# Mutating an antibody Fv against a DUF2949 domain-containing protein

The target is a DUF2949 domain-containing protein from Cyanophyceae.

Target sequence: MTTQARLIEYLEQDMGLSKHAIAMAVRQAGALPNLLPIALWQYGLITADQLNQILDWLEALQPSQSLI

Starting antibody Fv, with heavy chain (HC) and light chain (LC) each numbered sequentially: VH: EVKLLESGGGLVKPGGSLKLSCTASGILFQFRKYSWVRQIPEKRLEWVASIDSESNAYYPDSVAGRFTISRDNVRNILYLQMSSLRSEDTALYYCARGTLLAYWGQGTLVTVSS VL: DIVMTQAAFSNPVTLGTSASISCRSTKSLLLSNGTNSLYWYLQKPGQSPQLLIYQGTNRASGVPNRFSSSGSGTDFTLRISRVEAEDVGVYYCAQKLGSSRTFGGGTKLEIK

A model of the two together, with the target as the first chain:
């Protein structure tokens, strides 16, 4: 499952966003997962706090921080 | 790679002041929450400040009124202004990113001693 | 203030066996959405803390599944199966209810 597909599922299931709102933001962001939350925020569909929550979630999916 | 780099630590007398800096790479700085967490060498960790993307700041009682966290979203720099320093403020000061504290810097040492 | 309590040392463990580290909170960490606002960090010797477990039981990216967290409310346990030499360090639990955050005193894991 792609990161963007997982993000869309998180947005619907955990954040409660409508499929229509997500589709609009996807059209603006394209296939780039980092751009989708910013597009949602720019359209006023999520708050700044929600944006940070989404970015926290995306960060938790990244590889562990290098030891050095 | 994600990099957070603290600076500005040093030796200061009780009652003195220091301003710590944390430089962060990346274009998402303005959207993220940041925190300062300190560690007495090889002992416990203590949260000392957080700031959200709207510059709302939060502090524990132990430092409230003495420490001020701030951010420069143009230069991607997080600050901790410390004043009225006490010997118990001696610690290694880390900056950390996000609500999860998933990424930490290497820390900058602050020593408060007469 | 919410106090997070950990024993300072675990019993030294033999490589390849399991270890458990306990953490207790003075206040329930269970949120209305059914998750606990509980975090685990590992600090290896000479390094900054690293995130292991977030929001109850979720492993951070790159953390092997031999690390797991259990418990709810006020009592939590981090389990490490098949302990390796690289697991040596101090394990901290932490809470984040609201804007504040507190850490446990840390539990040092040692190899026999």
């Amino acid at each position: 499952m792609t990161t963007q597909a997982r993000l869309i599922e998180y947005l619907e299931q955990d954040m409660g966003l409508s499929k229509h709102a997500i589709a609009m933001a996807v059209r603006q962001a394209g296939a780039l997962p980092n751009l989708l939350p910013i597009a949602l925020w720019q359209y006023g569909l999520i708050t700044a706090d929600q944006l940070n929550q989404i970015l926290d979630w995306l960060e938790a999916l990244q590889p562990s921080q290098s030891l050095i | 790679e994600v990099k957070l780099l603290e600076s500005g630590g040093g030796l200061v007398k009780p009652g003195g002041s220091l301003k710590l800096s944390c430089t962060a790479s990346g274009i998402l700085f303005q959207f993220r929450k940041y925190s300062w967490v300190r560690q007495i060498p090889e002992k416990r960790l203590e949260w000392v400040a957080s700031i959200d993307s709207e510059s709302n700041a939060y502090y524990p009682d132990s430092v409230a009124g003495r420490f001020t966290i701030s951010r420069d979203n143009v230069r991607n720099i997080l600050y901790l202004q410390m004043s009225s320093l006490r010997s118990e403020d001696t610690a290694l000061y880390y900056c950390a990113r996000g609500t999860l504290l998933a990424y930490w810097g290497q820390g900058t040492l602050v020593t408060v001693s007469s | 203030d919410i106090v997070m309590t950990q024993a300072a040392f675990s019993n030294p463990v033999t490589l390849g066996t399991s270890a458990s580290i306990s953490c207790r909170s003075t206040k329930s960490l269970l949120l209305s959405n059914g998750t606990n606002s509980l975090y685990w960090y590992l600090q290896k010797p000479g390094q900054s803390p690293q995130l292991l477990i977030y929001q109850g039981t979720n492993r951070a990216s790159g953390v092997p599944n031999r690390f797991s967290s259990s418990g709810s409310g006020t009592d939590f346990t981090l389990r490490i199966s098949r302990v390796e030499a690289e697991d040596v360090g101090v394990y901290y639990c932490a809470q984040k209810l609201g804007s504040s955050r507190t850490f446990g005193g840390g539990t040092k894991l040692e190899i026999k």

Every structure and every binding outcome described here is computed by a model; none has been measured.

## Step 1: HC Leu100Tyr

The first mutation is HC Leu100Tyr, in CDR-H3. Binding of this binder to the target, given HC Leu100Tyr, is predicted to rise. In the starting design, HC Leu100 packs against target Asp56, an acidic helix residue that offers a purely apolar side chain little beyond surface contact. HC Tyr100 still packs on target Asp56 and also reaches target Ala60, while nearby HC Arg97 gains packing on target Glu59. A likely reason is size: the larger aromatic ring covers more of the helix. The mutant becomes the baseline.

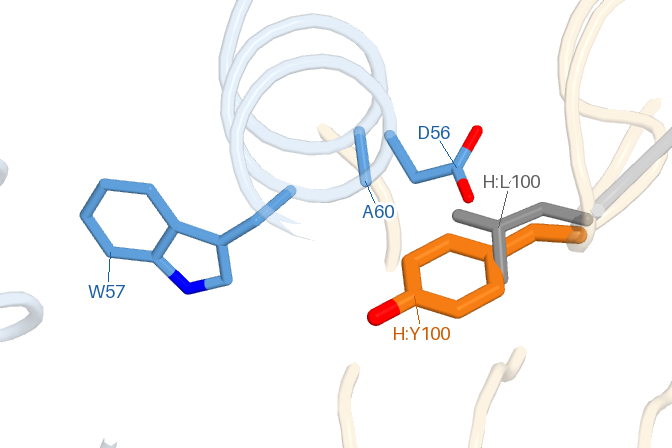
Close-up of HC Leu100Tyr near target Asp56, Trp57 and Ala60, with the old side chain in gray, the new one in orange and the target's residues in blue. Dashes in these pictures mark polar contacts in a single prediction; the text counts only contacts that most of the models share.

## Step 2: HC Arg32Gln + HC Thr99Asp

This step pairs HC Arg32Gln in CDR-H1 with HC Thr99Asp in CDR-H3. In silico, the double mutant's affinity declines sharply relative to the baseline. In the baseline, HC Arg32 forms salt bridges with target Asp56 and Glu59, hydrogen-bonds to target Asn52 and packs on target Leu55. HC Thr99 hydrogen-bonds to target Asn52 and Asp56, and its backbone also bonds to Asp56. For the mutant, the model settles on no reliable placement, so no new contacts can be read. Charge probably matters: the pair removes a positive charge and adds a negative one near two target acids. The two effects cannot be separated here, and the baseline stands.

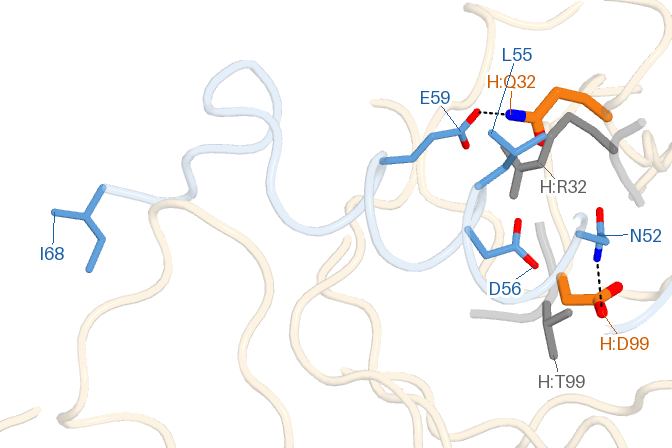
Close-up of HC Arg32Gln + HC Thr99Asp near target Asn52, Leu55, Asp56, Glu59 and Ile68.

## Step 3: HC Leu28Phe + HC Thr99Arg

Next come HC Leu28Phe in CDR-H1 and HC Thr99Arg in CDR-H3. Once both are introduced, the interaction between this binder and the target is predicted to weaken greatly. HC Leu28 packs on target Ile38, Leu55 and Ile68, an apolar patch, while HC Thr99 makes its hydrogen bonds to target Asn52 and Asp56. The mutant again has no dependable modelled interface. The old contacts show what is at stake, but they don't explain the loss: phenylalanine is also apolar, and arginine's charge is opposite to that of Asp56. Nor can the blame be assigned to either mutation. The baseline is unchanged.

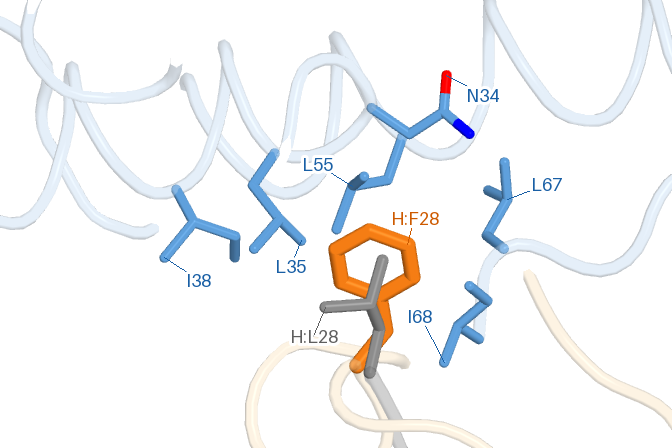
Close-up of HC Leu28Phe near target Asn34, Leu35, Ile38, Leu55, Leu67 and Ile68.

## Step 4: HC Arg32His + HC Tyr103Phe

Here HC Arg32His in CDR-H1 is combined with HC Tyr103Phe in CDR-H3. If both mutations are made, the binder is predicted to bind the target much worse. HC Arg32 is the residue that bridges target Asp56 and Glu59; HC Tyr103 has only a marginal contact with target Glu59. No trustworthy arrangement of the mutant interface emerges. Histidine is mostly uncharged at neutral pH, so it probably answers the two acids less well than arginine does. The slight contact of HC Tyr103 makes it the less obvious source of the loss, but the pair leaves that open. The baseline carries on.

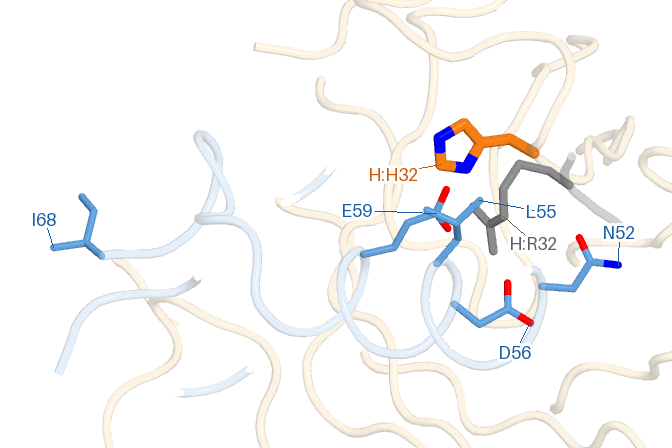
Close-up of HC Arg32His near target Asn52, Leu55, Asp56, Glu59 and Ile68.

## Step 5: HC Arg32Phe

This step makes one mutation, HC Arg32Phe, in CDR-H1. With HC Arg32Phe, predicted binding comes out far weaker than for the baseline. Because nothing else changes, the loss belongs to this position. Arginine's salt bridges to target Asp56 and Glu59 and its hydrogen bond to target Asn52 are all beyond the chemistry of a phenylalanine side chain, which could at best replace the packing on target Leu55. The model gives no confident interface for the mutant. The likely reason is that an apolar ring leaves two acids without a partner. The baseline is kept.

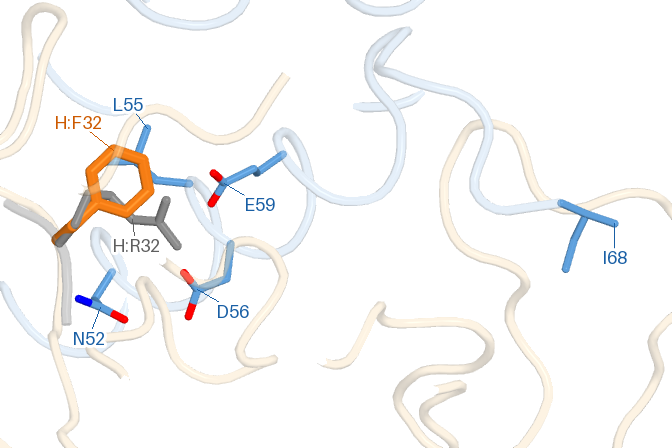
Close-up of HC Arg32Phe near target Asn52, Leu55, Asp56, Glu59 and Ile68.

## Step 6: HC Arg32Thr + HC Lys33Thr

Two neighbors in CDR-H1 change together: HC Arg32Thr and HC Lys33Thr. Binding of this binder to the target, given both mutations, is predicted to drop steeply. HC Arg32 supplies the salt bridges to target Asp56 and Glu59, and HC Lys33 packs on target Asn52 while its backbone hydrogen-bonds to the same residue. The mutant interface can't be modelled with confidence. Threonine is short and neutral, so the pair removes two positive charges from a binder loop that faces acidic residues, a plausible cause. How much HC Lys33 contributes is not isolated. The baseline remains.

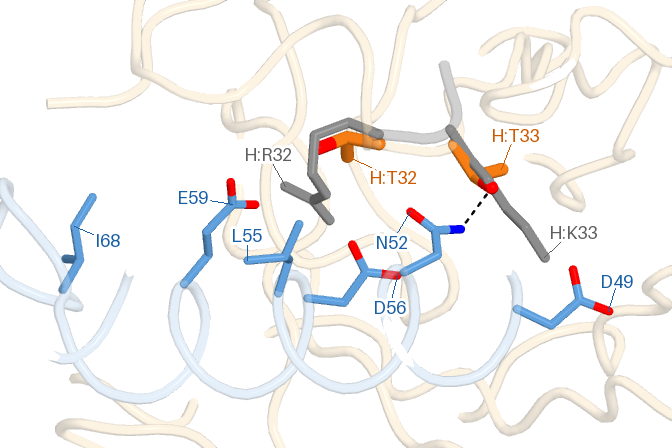
Close-up of HC Arg32Thr + HC Lys33Thr near target Asp49, Asn52, Leu55, Asp56, Glu59 and Ile68.

## Step 7: HC Arg32Trp

HC Arg32Trp is made alone, at the same CDR-H1 position. In silico, the HC Arg32Trp variant's affinity declines severely relative to the baseline. Tryptophan is large and can form a hydrogen bond, yet it has no charge with which to replace the salt bridges to target Asp56 and Glu59. As with phenylalanine, no reliable interface is predicted. Taken with step 5, this suggests that bulk at position 32 does not make up for a missing positive charge. The baseline is still the step 1 design.

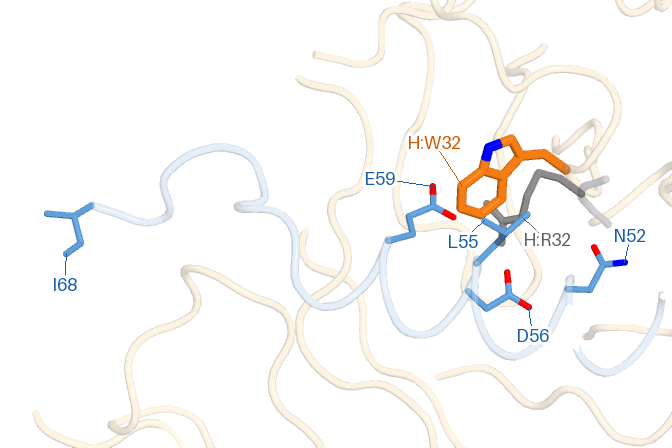
Close-up of HC Arg32Trp near target Asn52, Leu55, Asp56, Glu59 and Ile68.

## Step 8: HC Phe31Trp + HC Ala102Ile

This step joins HC Phe31Trp in CDR-H1 to HC Ala102Ile in CDR-H3. Once both are introduced, the interaction between this binder and the target is predicted to strengthen. HC Trp31 keeps the contacts of HC Phe31, packing on target Ile38, Trp41 and Leu51. HC Ala102 touches only target Glu59, whereas HC Ile102 packs on Glu59 and Ala60. HC Arg32 also gains packing on target Asp56 and a hydrogen bond to the backbone of Asn52. In exchange, HC Leu28 loses target Ile38, HC Lys33 loses its backbone bond to Asn52, and HC Arg97 loses packing on Glu59. Isoleucine's greater apolar surface may help, but the pair shares the credit. The double mutant is the new baseline.

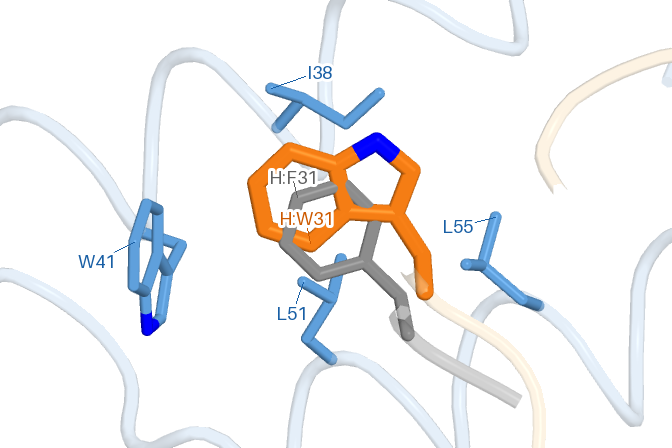
Close-up of HC Phe31Trp near target Ile38, Trp41, Leu51 and Leu55.

## Step 9: HC Ile27Gln + LC Tyr54Thr

The mutations are HC Ile27Gln, in CDR-H1, and LC Tyr54Thr, at a light-chain framework position. If both are made, the binder is predicted to bind the target better. HC Ile27 only grazes target Asn34; HC Gln27 hydrogen-bonds to it, a match of polar groups that isoleucine's side chain cannot offer. LC Tyr54 packs on target Ala60, while LC Thr54 packs on target Leu61 instead. Nearby, LC Asn58 gains packing on Leu61. LC Ser61 shifts its hydrogen bond from the backbone of target Leu61 to that of Gln62, and loses packing on Leu61 and Pro63. Which mutation matters more is unresolved. Both carry forward in the new baseline.

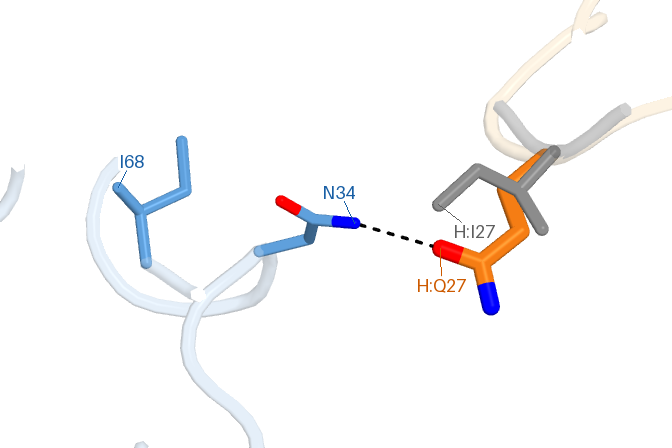
Close-up of HC Ile27Gln near target Asn34 and Ile68.

## Step 10: HC Ser53Trp

HC Ser53Trp is a single mutation in CDR-H2. With HC Ser53Trp, predicted binding comes out weaker than for the baseline. HC Ser53 lies at the margin of the interface, just within reach of target Ala48. HC Trp53 packs on Ala48, and HC Trp31 regains packing on target Trp41. The contacts therefore increase while the prediction gets worse, and they don't explain why. The case is a reminder that added contact is not the same as added affinity. The baseline stays with serine.

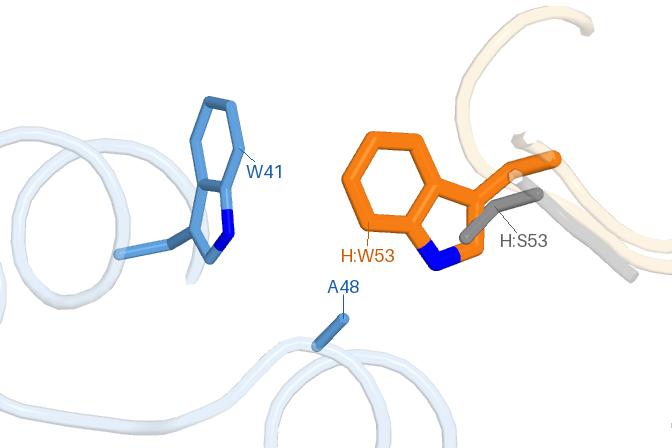
Close-up of HC Ser53Trp near target Trp41 and Ala48.

## Step 11: HC Trp31Phe + LC Thr54Val

HC Trp31Phe returns CDR-H1 position 31 to its starting residue, and LC Thr54Val changes the framework position again. Binding of this binder to the target, given both mutations, is predicted to rise. HC Trp31 packs on target Ile38 and Leu51 in the baseline; HC Phe31 packs on both and on target Trp41. LC Val54 holds the contact with target Leu61, where an apolar side chain is a natural partner. HC Leu28 gains target Leu55, HC Ile102 gains Asp56, and HC Lys33 recovers its backbone hydrogen bond to Asn52. HC Arg32 loses packing on Glu59, and LC Asn58 loses Leu61. The gain belongs to the pair, which becomes the baseline.

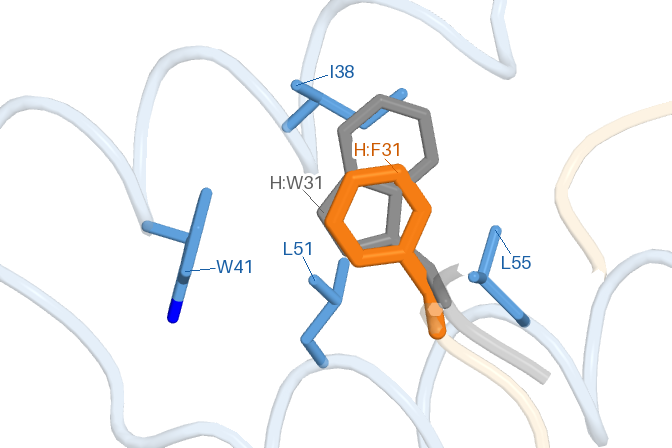
Close-up of HC Trp31Phe near target Ile38, Trp41, Leu51 and Leu55.

## Step 12: HC Phe31Met + HC Tyr103Gly

HC Phe31Met in CDR-H1 is tested with HC Tyr103Gly in CDR-H3. In silico, the double mutant's affinity declines relative to the baseline. HC Met31 still packs on target Ile38 and Leu51 but loses Trp41, perhaps because it has no aromatic ring to set against that residue. HC Tyr103 packs on target Glu59; HC Gly103, without a side chain, has no lasting contact. HC Arg32 also loses its hydrogen bonds to target Asn52 and its packing on Asp56. The shares of the two mutations are unknown. The baseline holds.

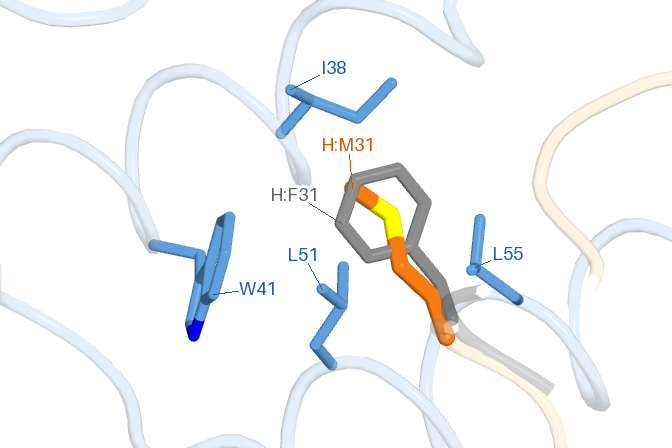
Close-up of HC Phe31Met near target Ile38, Trp41, Leu51 and Leu55.

## Step 13: HC Phe31Gly + LC Val54Ile

Now HC Phe31Gly, in CDR-H1, is joined by LC Val54Ile in the light-chain framework. Once both are introduced, the interaction between this binder and the target is predicted to weaken drastically. HC Phe31 covers target Ile38, Trp41 and Leu51, and glycine has no side chain with which to do so. LC Val54 packs on target Leu61, and isoleucine is a similar, slightly larger apolar residue. The empty position 31 is thus the likelier cause, though the pair doesn't prove it, and no confident mutant interface is available to inspect. The baseline is retained.

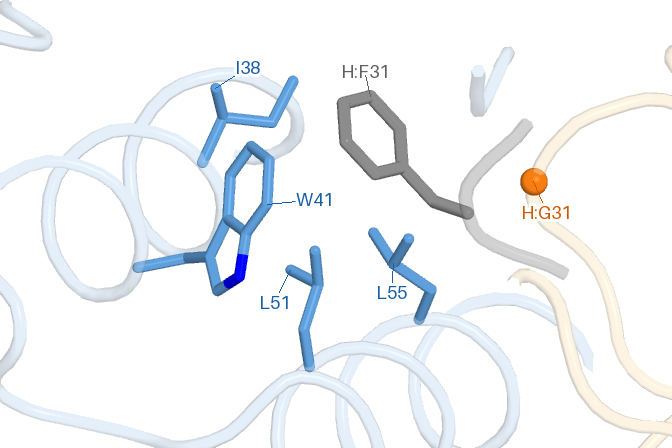
Close-up of HC Phe31Gly near target Ile38, Trp41, Leu51 and Leu55.

## Step 14: HC Gln27Tyr + LC Asn58His

HC Gln27Tyr in CDR-H1 is paired with LC Asn58His in CDR-L2. If both are made, the binder is predicted to bind the target about equally well. In the current baseline, HC Gln27 packs on target Leu67 and Ile68. HC Tyr27 keeps Leu67, gives up Ile68, and adds packing and a hydrogen bond to target Glu59. LC His58 packs on target Leu61, which LC Asn58 hardly meets. Gains and losses may offset each other, but the contacts alone don't settle it. The mutations are not carried forward.

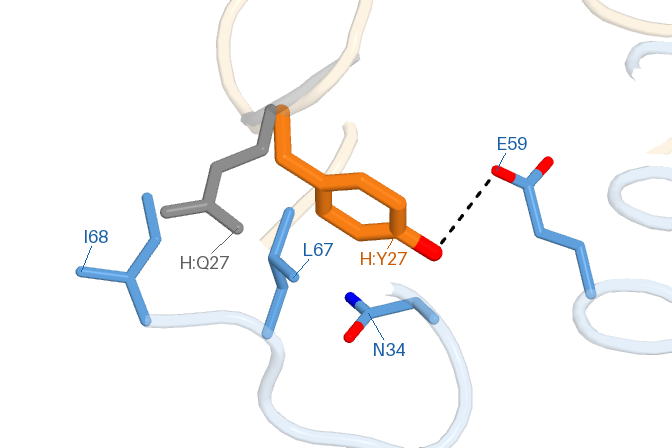
Close-up of HC Gln27Tyr near target Asn34, Glu59, Leu67 and Ile68.

## Step 15: LC Arg59Leu

LC Arg59Leu is a single mutation in CDR-L2. With LC Arg59Leu, predicted binding comes out about equal to the baseline. LC Arg59 has only a fringe contact with target Leu61, and LC Leu59 has the same. Swapping a charged side chain for an apolar one probably matters little where neither engages the target. The baseline keeps arginine.

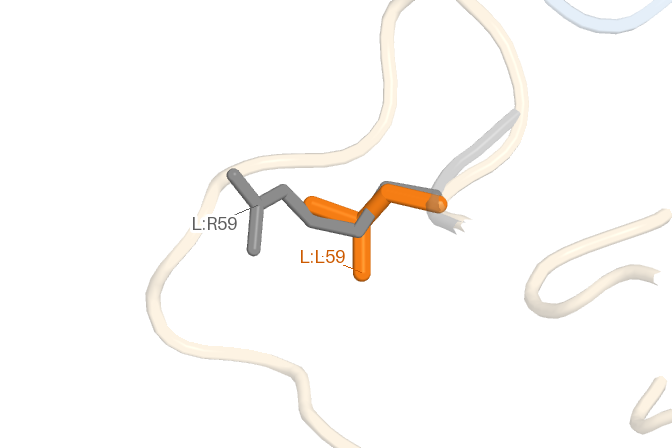
Close-up of LC Arg59Leu, where no target residue is close enough to be drawn.

## Step 16: HC Thr99Gln

The last mutation is HC Thr99Gln, alone in CDR-H3. Binding of this binder to the target, given HC Thr99Gln, is predicted to stay level. HC Thr99 hydrogen-bonds to target Asn52 and Asp56 through its side chain, and to Asp56 through its backbone. HC Gln99 retains only the backbone bond. The side chain's bonds therefore seem to add little to the prediction. The baseline is not replaced.

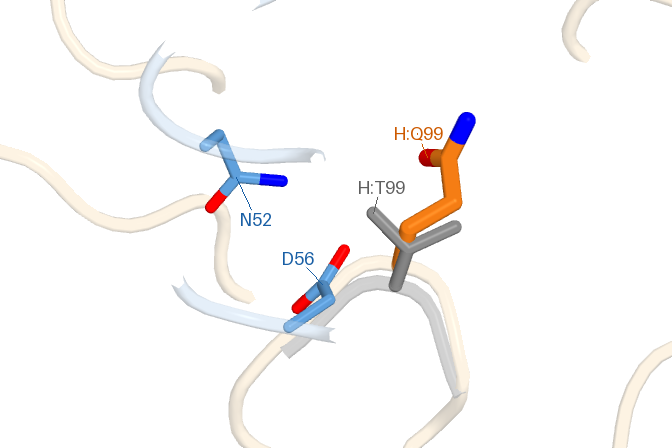
Close-up of HC Thr99Gln near target Asn52 and Asp56.

## The final design

The best design overall is the one from step 11, predicted to bind far better than the starting Fv. It differs from the start by HC Ile27Gln + HC Leu100Tyr + HC Ala102Ile + LC Tyr54Val.

Final sequence: VH: EVKLLESGGGLVKPGGSLKLSCTASGQLFQFRKYSWVRQIPEKRLEWVASIDSESNAYYPDSVAGRFTISRDNVRNILYLQMSSLRSEDTALYYCARGTYLIYWGQGTLVTVSS VL: DIVMTQAAFSNPVTLGTSASISCRSTKSLLLSNGTNSLYWYLQKPGQSPQLLIVQGTNRASGVPNRFSSSGSGTDFTLRISRVEAEDVGVYYCAQKLGSSRTFGGGTKLEIK

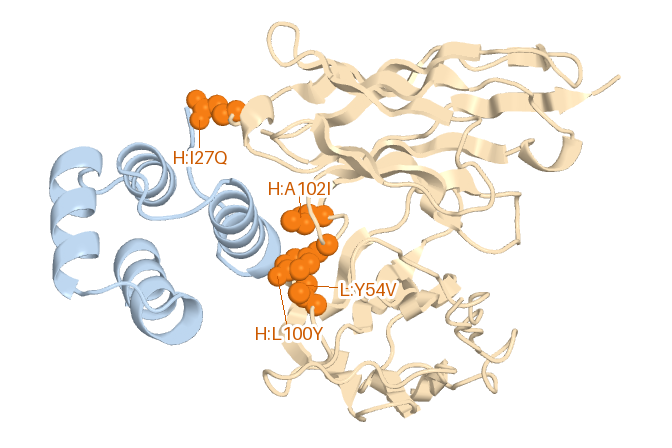
The whole final complex, with the target in pale blue, the binder in pale orange and the side chains that differ from the start as orange spheres.

## What this target wants from a binder

The predictions favor a positive charge at HC position 32, facing target Asp56 and Glu59 beside Asn52. Arginine fills this role, and phenylalanine and tryptophan, each tested alone, are predicted to cost a great deal. Glutamine, histidine and threonine also accompany large losses, though always with a second mutation.

HC position 31 calls for an aromatic side chain against target Ile38, Trp41 and Leu51. Phenylalanine and tryptophan both appear in improved designs; methionine and glycine appear only in weakened pairs.

In CDR-H3, tyrosine at position 100 is favored on its own evidence, and isoleucine at 102 is favored as part of a pair. Both lie along target Asp56 and Ala60. Position 99 tolerates glutamine, while aspartate and arginine occur there only in failed pairs. At LC position 54, a small apolar residue such as valine suits target Leu61, again on paired evidence. HC position 27 accepts glutamine, and probably tyrosine.

The predictions advise against giving up the charge at HC 32, emptying HC 31, or placing tryptophan at HC 53. Changes at LC position 59, on the fringe, are expected to bring little.